Designing a minibinder against a GyrI-like protein from Pseudoalteromonas

The surface that the binder covers takes in a short strand, the loops on either side of it, the start of a helix and a few other loop residues. It belongs to a GyrI-like small molecule binding domain-containing protein from Pseudoalteromonas, and the sequence shown may be one domain of that protein. The binder is 80 residues long.

Target sequence: MFLAHGLWRVYMQPPYAYMSLKGAFNKEGVLAFQDDLRAYAGKFPAHSITYGVVDLSEFEMSTADSIEDTRQYFTGVTQRGLKHVDYVGANVLARHVLTQLWQGTATSITFYANMAELVSQQPQHEGNIKRLVEISFKHPD

Starting binder sequence: SLLRELVRKKLMKYMGKTEEEAEAILDKSEIKVFIMPNPNDPDRPLRFVALLDKDGELILFFKLPDDEESIRKKIKELDQ

Predicted complex (target, then binder):
Amino acid sequence: MFLAHGLWRVYMQPPYAYMSLKGAFNKEGVLAFQDDLRAYAGKFPAHSITYGVVDLSEFEMSTADSIEDTRQYFTGVTQRGLKHVDYVGANVLARHVLTQLWQGTATSITFYANMAELVSQQPQHEGNIKRLVEISFKHPD
Amino acid sequence: SLLRELVRKKLMKYMGKTEEEAEAILDKSEIKVFIMPNPNDPDRPLRFVALLDKDGELILFFKLPDDEESIRKKIKELDQ
Repeated sequence: MFLAHGLWRVYMQPPYAYMSLKGAFNKEGVLAFQDDLRAYAGKFPAHSITYGVVDLSEFEMSTADSIEDTRQYFTGVTQRGLKHVDYVGANVLARHVLTQLWQGTATSITFYANMAELVSQQPQHEGNIKRLVEISFKHPD
Repeated sequence: SLLRELVRKKLMKYMGKTEEEAEAILDKSEIKVFIMPNPNDPDRPLRFVALLDKDGELILFFKLPDDEESIRKKIKELDQ
């Protein structure tokens, strides 16, 4: 297995999961991130996480060889009750890829330019976002 | 070119390619650069890079640093 790359932080407060992705991700990094998400969500009752907020404003790069693994992950979380994801700061290529990956699932998505716009339109997220930004970024291993 | 060197270094660092393997991929691939508005600074548009294989499938994508000096700095960082 090649060395994993990518940085993330995660905060879950049912029914919400909040996360930030930072830097450059490869396949091994995406898989490690997904494993961390599964372990965290596993601390809560089944189907209790129904909304996500994903901050991509510091996301720089991805290799494309993780796309099918990501599609399978998205299918799994939809089956576990995820209803909607708000993406923040996604670049145009990431928006296209994410739209295709969620297509055909019951989970809907929305894109916001930045965190301020998200909080302005969805003020219920303000407190949990403040908690998220205090968490240090996690490195695979 | 400087852009080609940046992409070669990213293939090596993030996809585990040797220099020879990365060069072979680049010879068979297309590097596309595209521009979009910057929501945080309309006077400084963002530039993005996609690397596409011979079939048009995405290999990797990233935000391009704003200027040549920043690109050279990133290349040096990737040598670490």

All structures and outcomes here come from computer prediction, with nothing measured in a laboratory.

At the start, the binder's third strand runs along target residues Glu60 to Ala64, joined to them by backbone hydrogen bonds. Its first helix lies against target His5, Ala24, Asn26, Met61 and Thr63, while its first two strands reach target Asn91 and Val92. Each candidate carries one substitution and is compared with the parent sequence, meaning the best design up to that point.

1. What does Ile59→Leu do in the binder's third strand? It is predicted to impair binding. Binder Ile59 makes a backbone hydrogen bond with target Ala64, and with leucine the complex cannot be modelled reliably. Leucine has the same backbone groups, so the contacts do not explain the loss. The parent sequence stays.

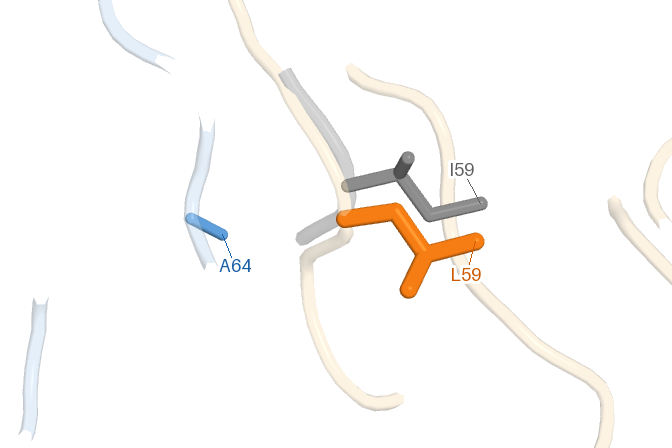
Binder Ile59→Leu beside target Ala64, with the old side chain in gray, the new one in orange and the target in blue. Here and below, any dashes link polar atoms that lie close in one sampled model; the description keeps to bonds found in a majority of the models.

2. How does Leu60→Met, one position along, fare? This substitution is predicted to boost binding greatly. Binder Leu60 rests against target Met61 and Thr63, whereas methionine touches only Met61, and neighbouring binder Phe61 gains a contact with target Val97. A flexible, unbranched side chain may let the strand settle more comfortably. This candidate becomes the parent sequence.

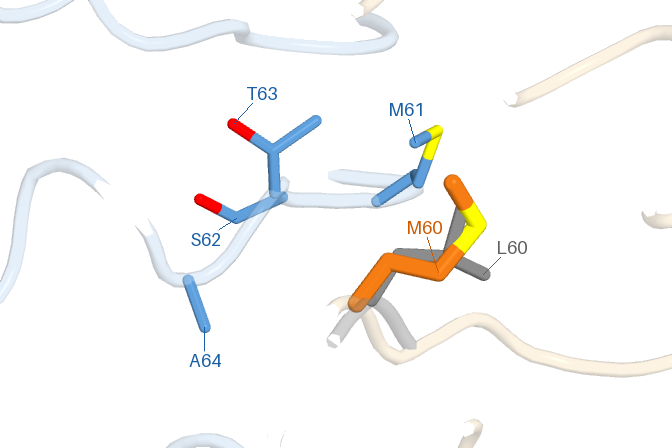
Binder Leu60→Met with target Met61, Ser62, Thr63 and Ala64.

3. What follows from Met60→Arg at the same position? Binding is predicted to diminish sharply. Binder Met60 lies against the nonpolar side chain of target Met61, and the arginine candidate has no dependable placement on the target. Arginine is also long and flexible, but its charge is probably costly to bury here. Met60 is kept.

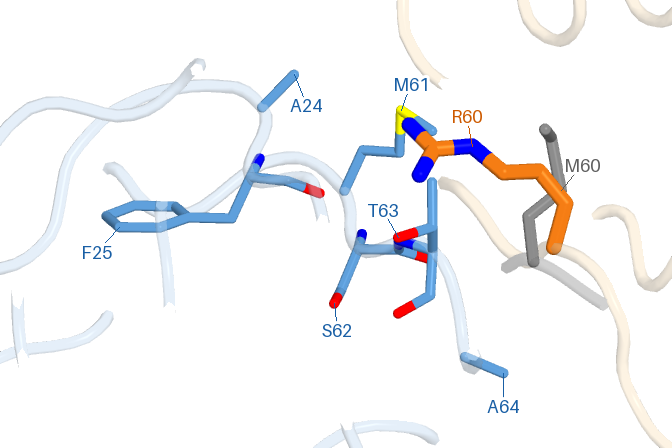
Binder Met60→Arg, laid onto the earlier design's pose, with target Ala24, Phe25 and Met61 to Ala64.

4. What about Leu58→Gln, in the loop leading into the third strand? It is predicted to impair binding severely. Binder Leu58 covers the methyl group of target Ala64, and with glutamine the position of the binder becomes uncertain. A polar amide is likely a poor replacement in this small hydrophobic contact, so Leu58 stays.

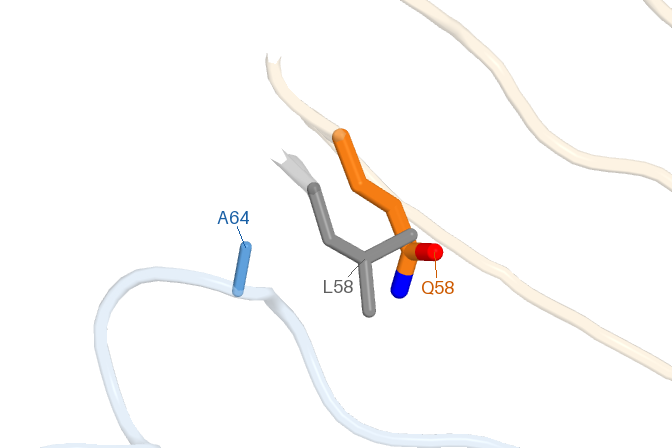
Binder Leu58→Gln next to target Ala64.

5. How does the third strand respond to Phe62→Trp? The change is predicted to diminish binding greatly. Binder Phe62 is among the side chains gathered around target Met61, and no trustworthy complex emerges with tryptophan. The larger double ring may not fit the space available. The parent sequence is unchanged.

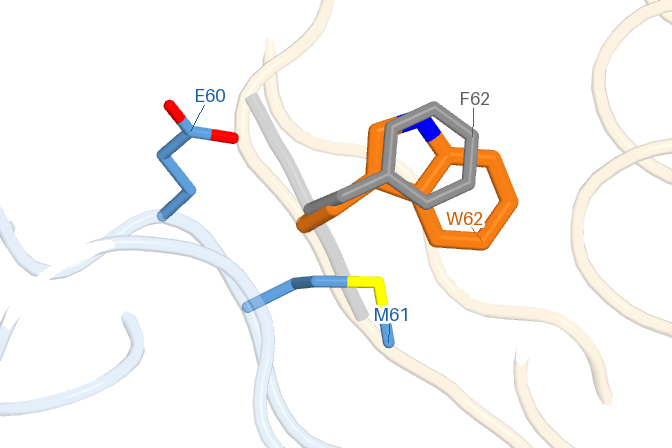
Binder Phe62→Trp with target Glu60 and Met61.

6. And what does Phe62→Asn do? It too is predicted to impair binding severely. The binding arrangement is again unclear, and small, polar asparagine could hardly cover target Met61 as a phenyl ring does. Together, the two substitutions suggest that this position needs both nonpolar character and a suitable size. Phe62 remains.

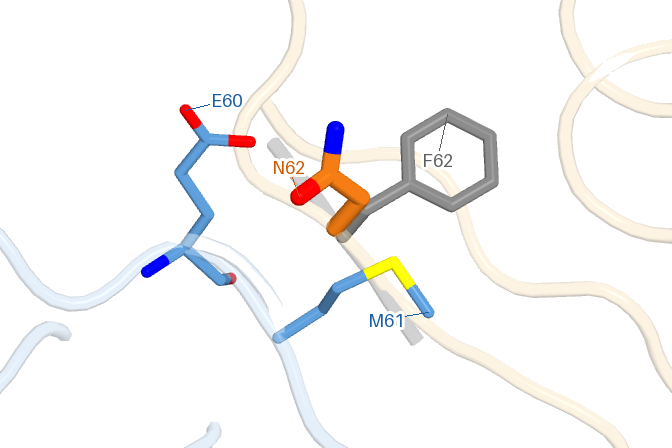
Binder Phe62→Asn with target Glu60 and Met61.

7. Where does Met60→Phe lead? It is predicted to impair binding. Binder Phe60 keeps the contact with target Met61 and also touches Thr63, as the original leucine did, so touching more of the target is not necessarily better. Considering leucine, arginine and phenylalanine together, the site seems to prefer a side chain that is slender, flexible and uncharged. Met60 is retained.

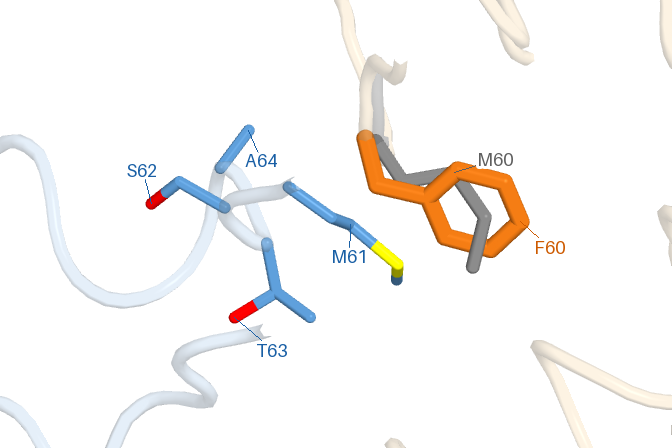
Binder Met60→Phe with target Met61, Ser62, Thr63 and Ala64.

8. What is the effect of Phe61→Ala, in the middle of the third strand? Binding is predicted to diminish drastically. Binder Phe61 makes a backbone hydrogen bond with target Ser62 and nestles among target Phe59, Ser62, Leu93 and Val97. The alanine candidate cannot be placed with confidence, probably because a methyl group leaves this largely hydrophobic hollow unfilled. Phe61 stays.

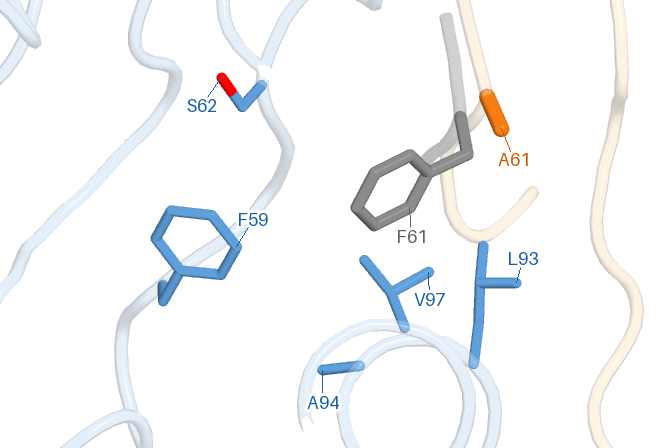
Binder Phe61→Ala with target Phe59, Ser62, Leu93, Ala94 and Val97.

9. How does Phe61→Leu compare with the parent sequence? It is likewise predicted to impair binding severely. Leucine is hydrophobic and larger than alanine, yet it also yields no reliable complex. The hollow between target Phe59 and Leu93 appears to need the reach or flat face of a ring, and Phe61 is again kept.

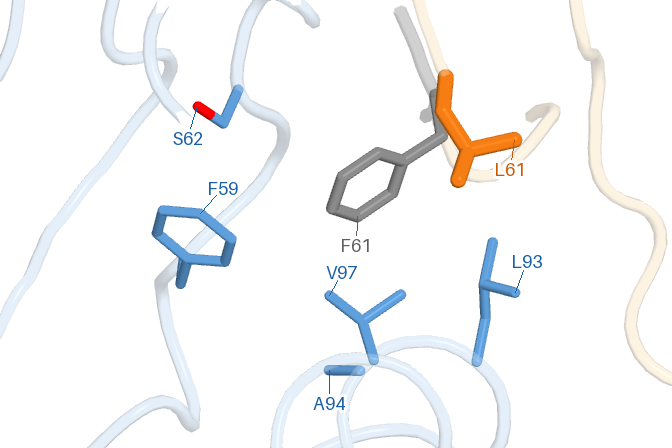
Binder Phe61→Leu with target Phe59, Ser62, Leu93, Ala94 and Val97.

10. What happens with Phe48→Val in the binder's second strand? This substitution is predicted to improve binding greatly. Binder Phe48 lies against target Asn91, Val92 and Leu93, and valine keeps Asn91 and Leu93. Elsewhere, binder Met36 now reaches target Asn91, binder Pro39 meets target Ala113, and binder Phe61 trades target Val97 for Ala94. Binder Lys13 loses a hydrogen bond to target His5 involving the backbone. These scattered shifts suggest that the smaller side chain, which also suits a strand, lets the binder reseat against the target helix. This candidate is the new parent sequence.

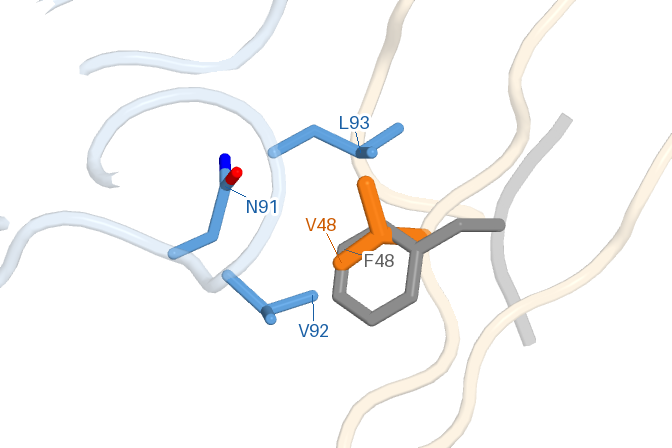
Binder Phe48→Val with target Asn91, Val92 and Leu93.

11. What comes of Met36→Glu in the first strand? It is predicted to boost binding. Glutamate keeps methionine's contacts with target Asn91 and Val92, and adds a hydrogen bond to the Val92 backbone and a salt bridge with target Arg95. Binder Met15 also comes to touch target Asp65. A carboxylate is well suited to the start of a helix, where backbone NH groups often lack partners, and the nearby arginine probably adds to the benefit. Glu36 is carried forward in the parent sequence.

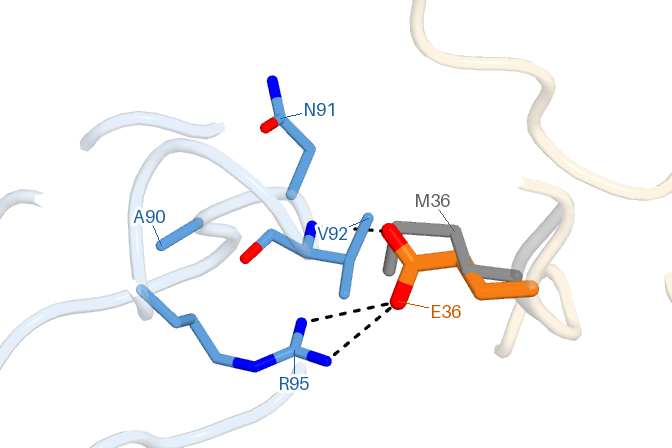
Binder Met36→Glu with target Ala90, Asn91, Val92 and Arg95.

12. How does Lys13→Leu play out in the first helix? Predicted binding is essentially unchanged. Both side chains rest on target His5, suggesting that this contact does not need lysine's charge. A salt bridge appears elsewhere, between binder Lys74 and target Glu60, without any evident benefit. Lys13 stays.

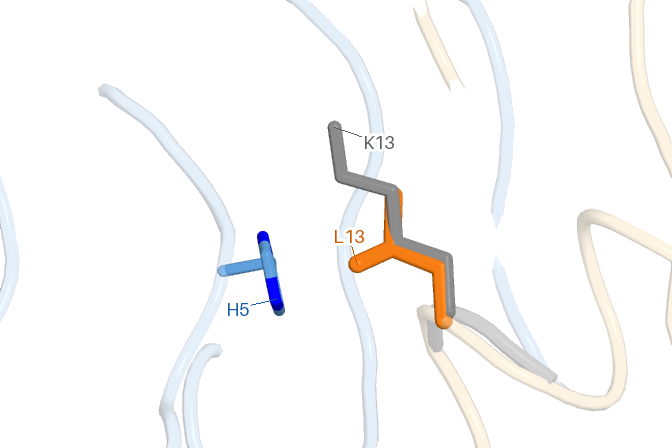
Binder Lys13→Leu against target His5.

13. What does Lys63→Leu do in the third strand? It is predicted to leave binding about the same. The backbone hydrogen bond with target Glu60 persists, and leucine adds a contact with target Asn91, while binder Met15 loses its contact with target Asp65. The backbone probably matters more than the side chain here. The substitution is not adopted.

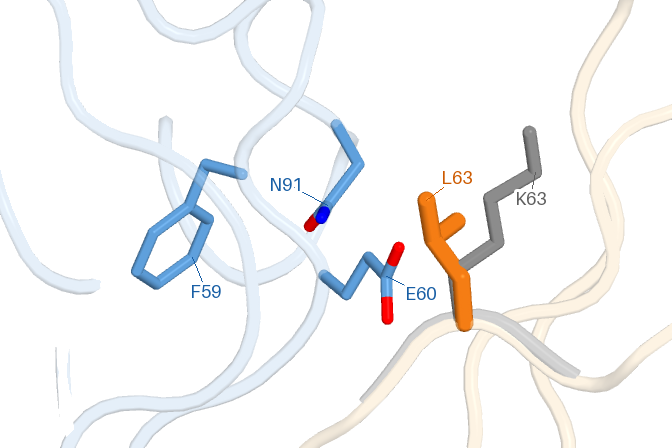
Binder Lys63→Leu with target Phe59, Glu60 and Asn91.

14. What about Lys13→Arg, back in the first helix? No real change in binding is predicted. Arginine leans on target His5 just as lysine and leucine do, so a stretch of hydrocarbon may be all this contact uses. The parent sequence keeps Lys13.

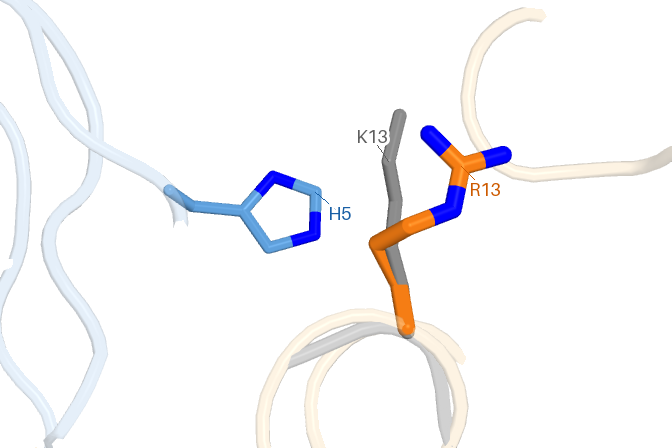
Binder Lys13→Arg against target His5.

15. How does Met15→Tyr, in the same helix, turn out? Binding is predicted to hold roughly steady. Tyrosine keeps methionine's contacts with target Thr63 and Asp65 and adds a hydrogen bond to the backbone of target Ala64. That bond may do little more than replace one made with water. Met15 is retained.

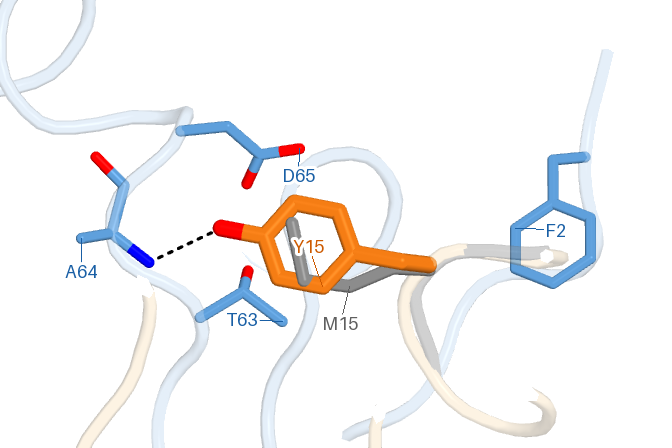
Binder Met15→Tyr with target Phe2, Thr63, Ala64 and Asp65.

16. What is the result of Ile59→Asn in the third strand? It is predicted to make little difference to binding. Asparagine preserves the backbone hydrogen bond with target Ala64, the only contact isoleucine makes with the target. Leucine at this position was predicted to impair binding, but in an earlier parent sequence, and the contacts do not account for the difference. Ile59 stays.

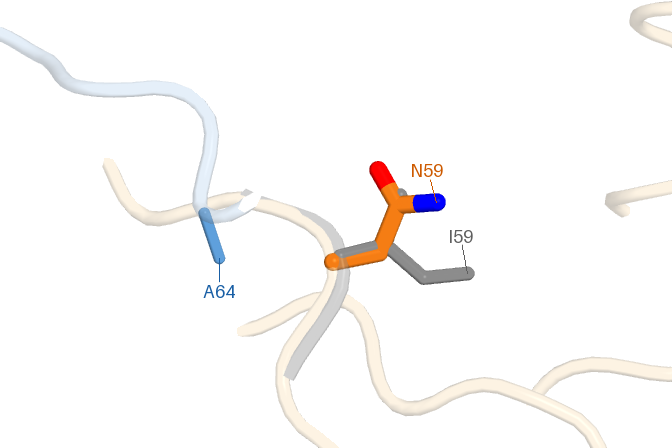
Binder Ile59→Asn beside target Ala64.

The best design overall is candidate 11, which carries Met36→Glu/Phe48→Val/Leu60→Met. It is predicted to bind far better than the starting design, and its interface is modelled with confidence.

Final binder sequence: SLLRELVRKKLMKYMGKTEEEAEAILDKSEIKVFIEPNPNDPDRPLRVVALLDKDGELIMFFKLPDDEESIRKKIKELDQ

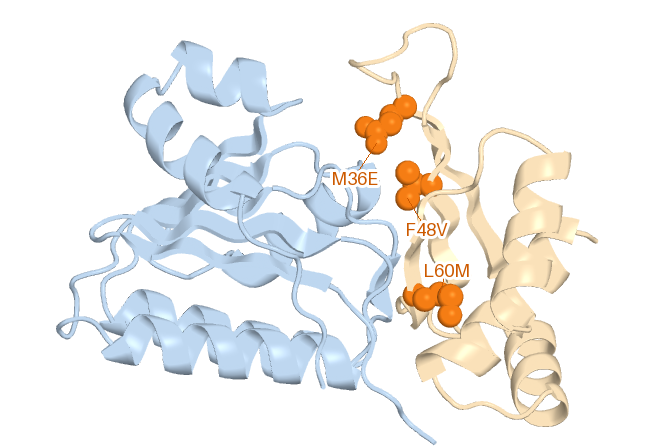
The whole final complex, with the target in pale blue, the binder in pale orange and the side chains that differ from the start as orange spheres.

For this target, the predictions favor a binder strand that pairs with target Glu60, Ser62 and Ala64 through the backbone of binder positions 63, 61 and 59, supported by closely fitted nonpolar side chains. These are leucine at binder position 58 over target Ala64, methionine at 60 and phenylalanine at 62 against target Met61, and phenylalanine at 61 between target Phe59 and Leu93. At the start of the target helix, they favor a compact valine at binder position 48 and a glutamate at 36 that can reach the target's Val92 backbone and Arg95. Binder Lys10 and Tyr14 also touch target Met61, but their importance is untested.

Binder positions 13, 15 and 63 tolerate the substitutions tried without predicted gain, and position 59 gives mixed results. The predictions argue against polar or charged replacements at 58, 60 and 62, bulky rings at 48 and 60, a larger ring at 62, and smaller aliphatic side chains at 61.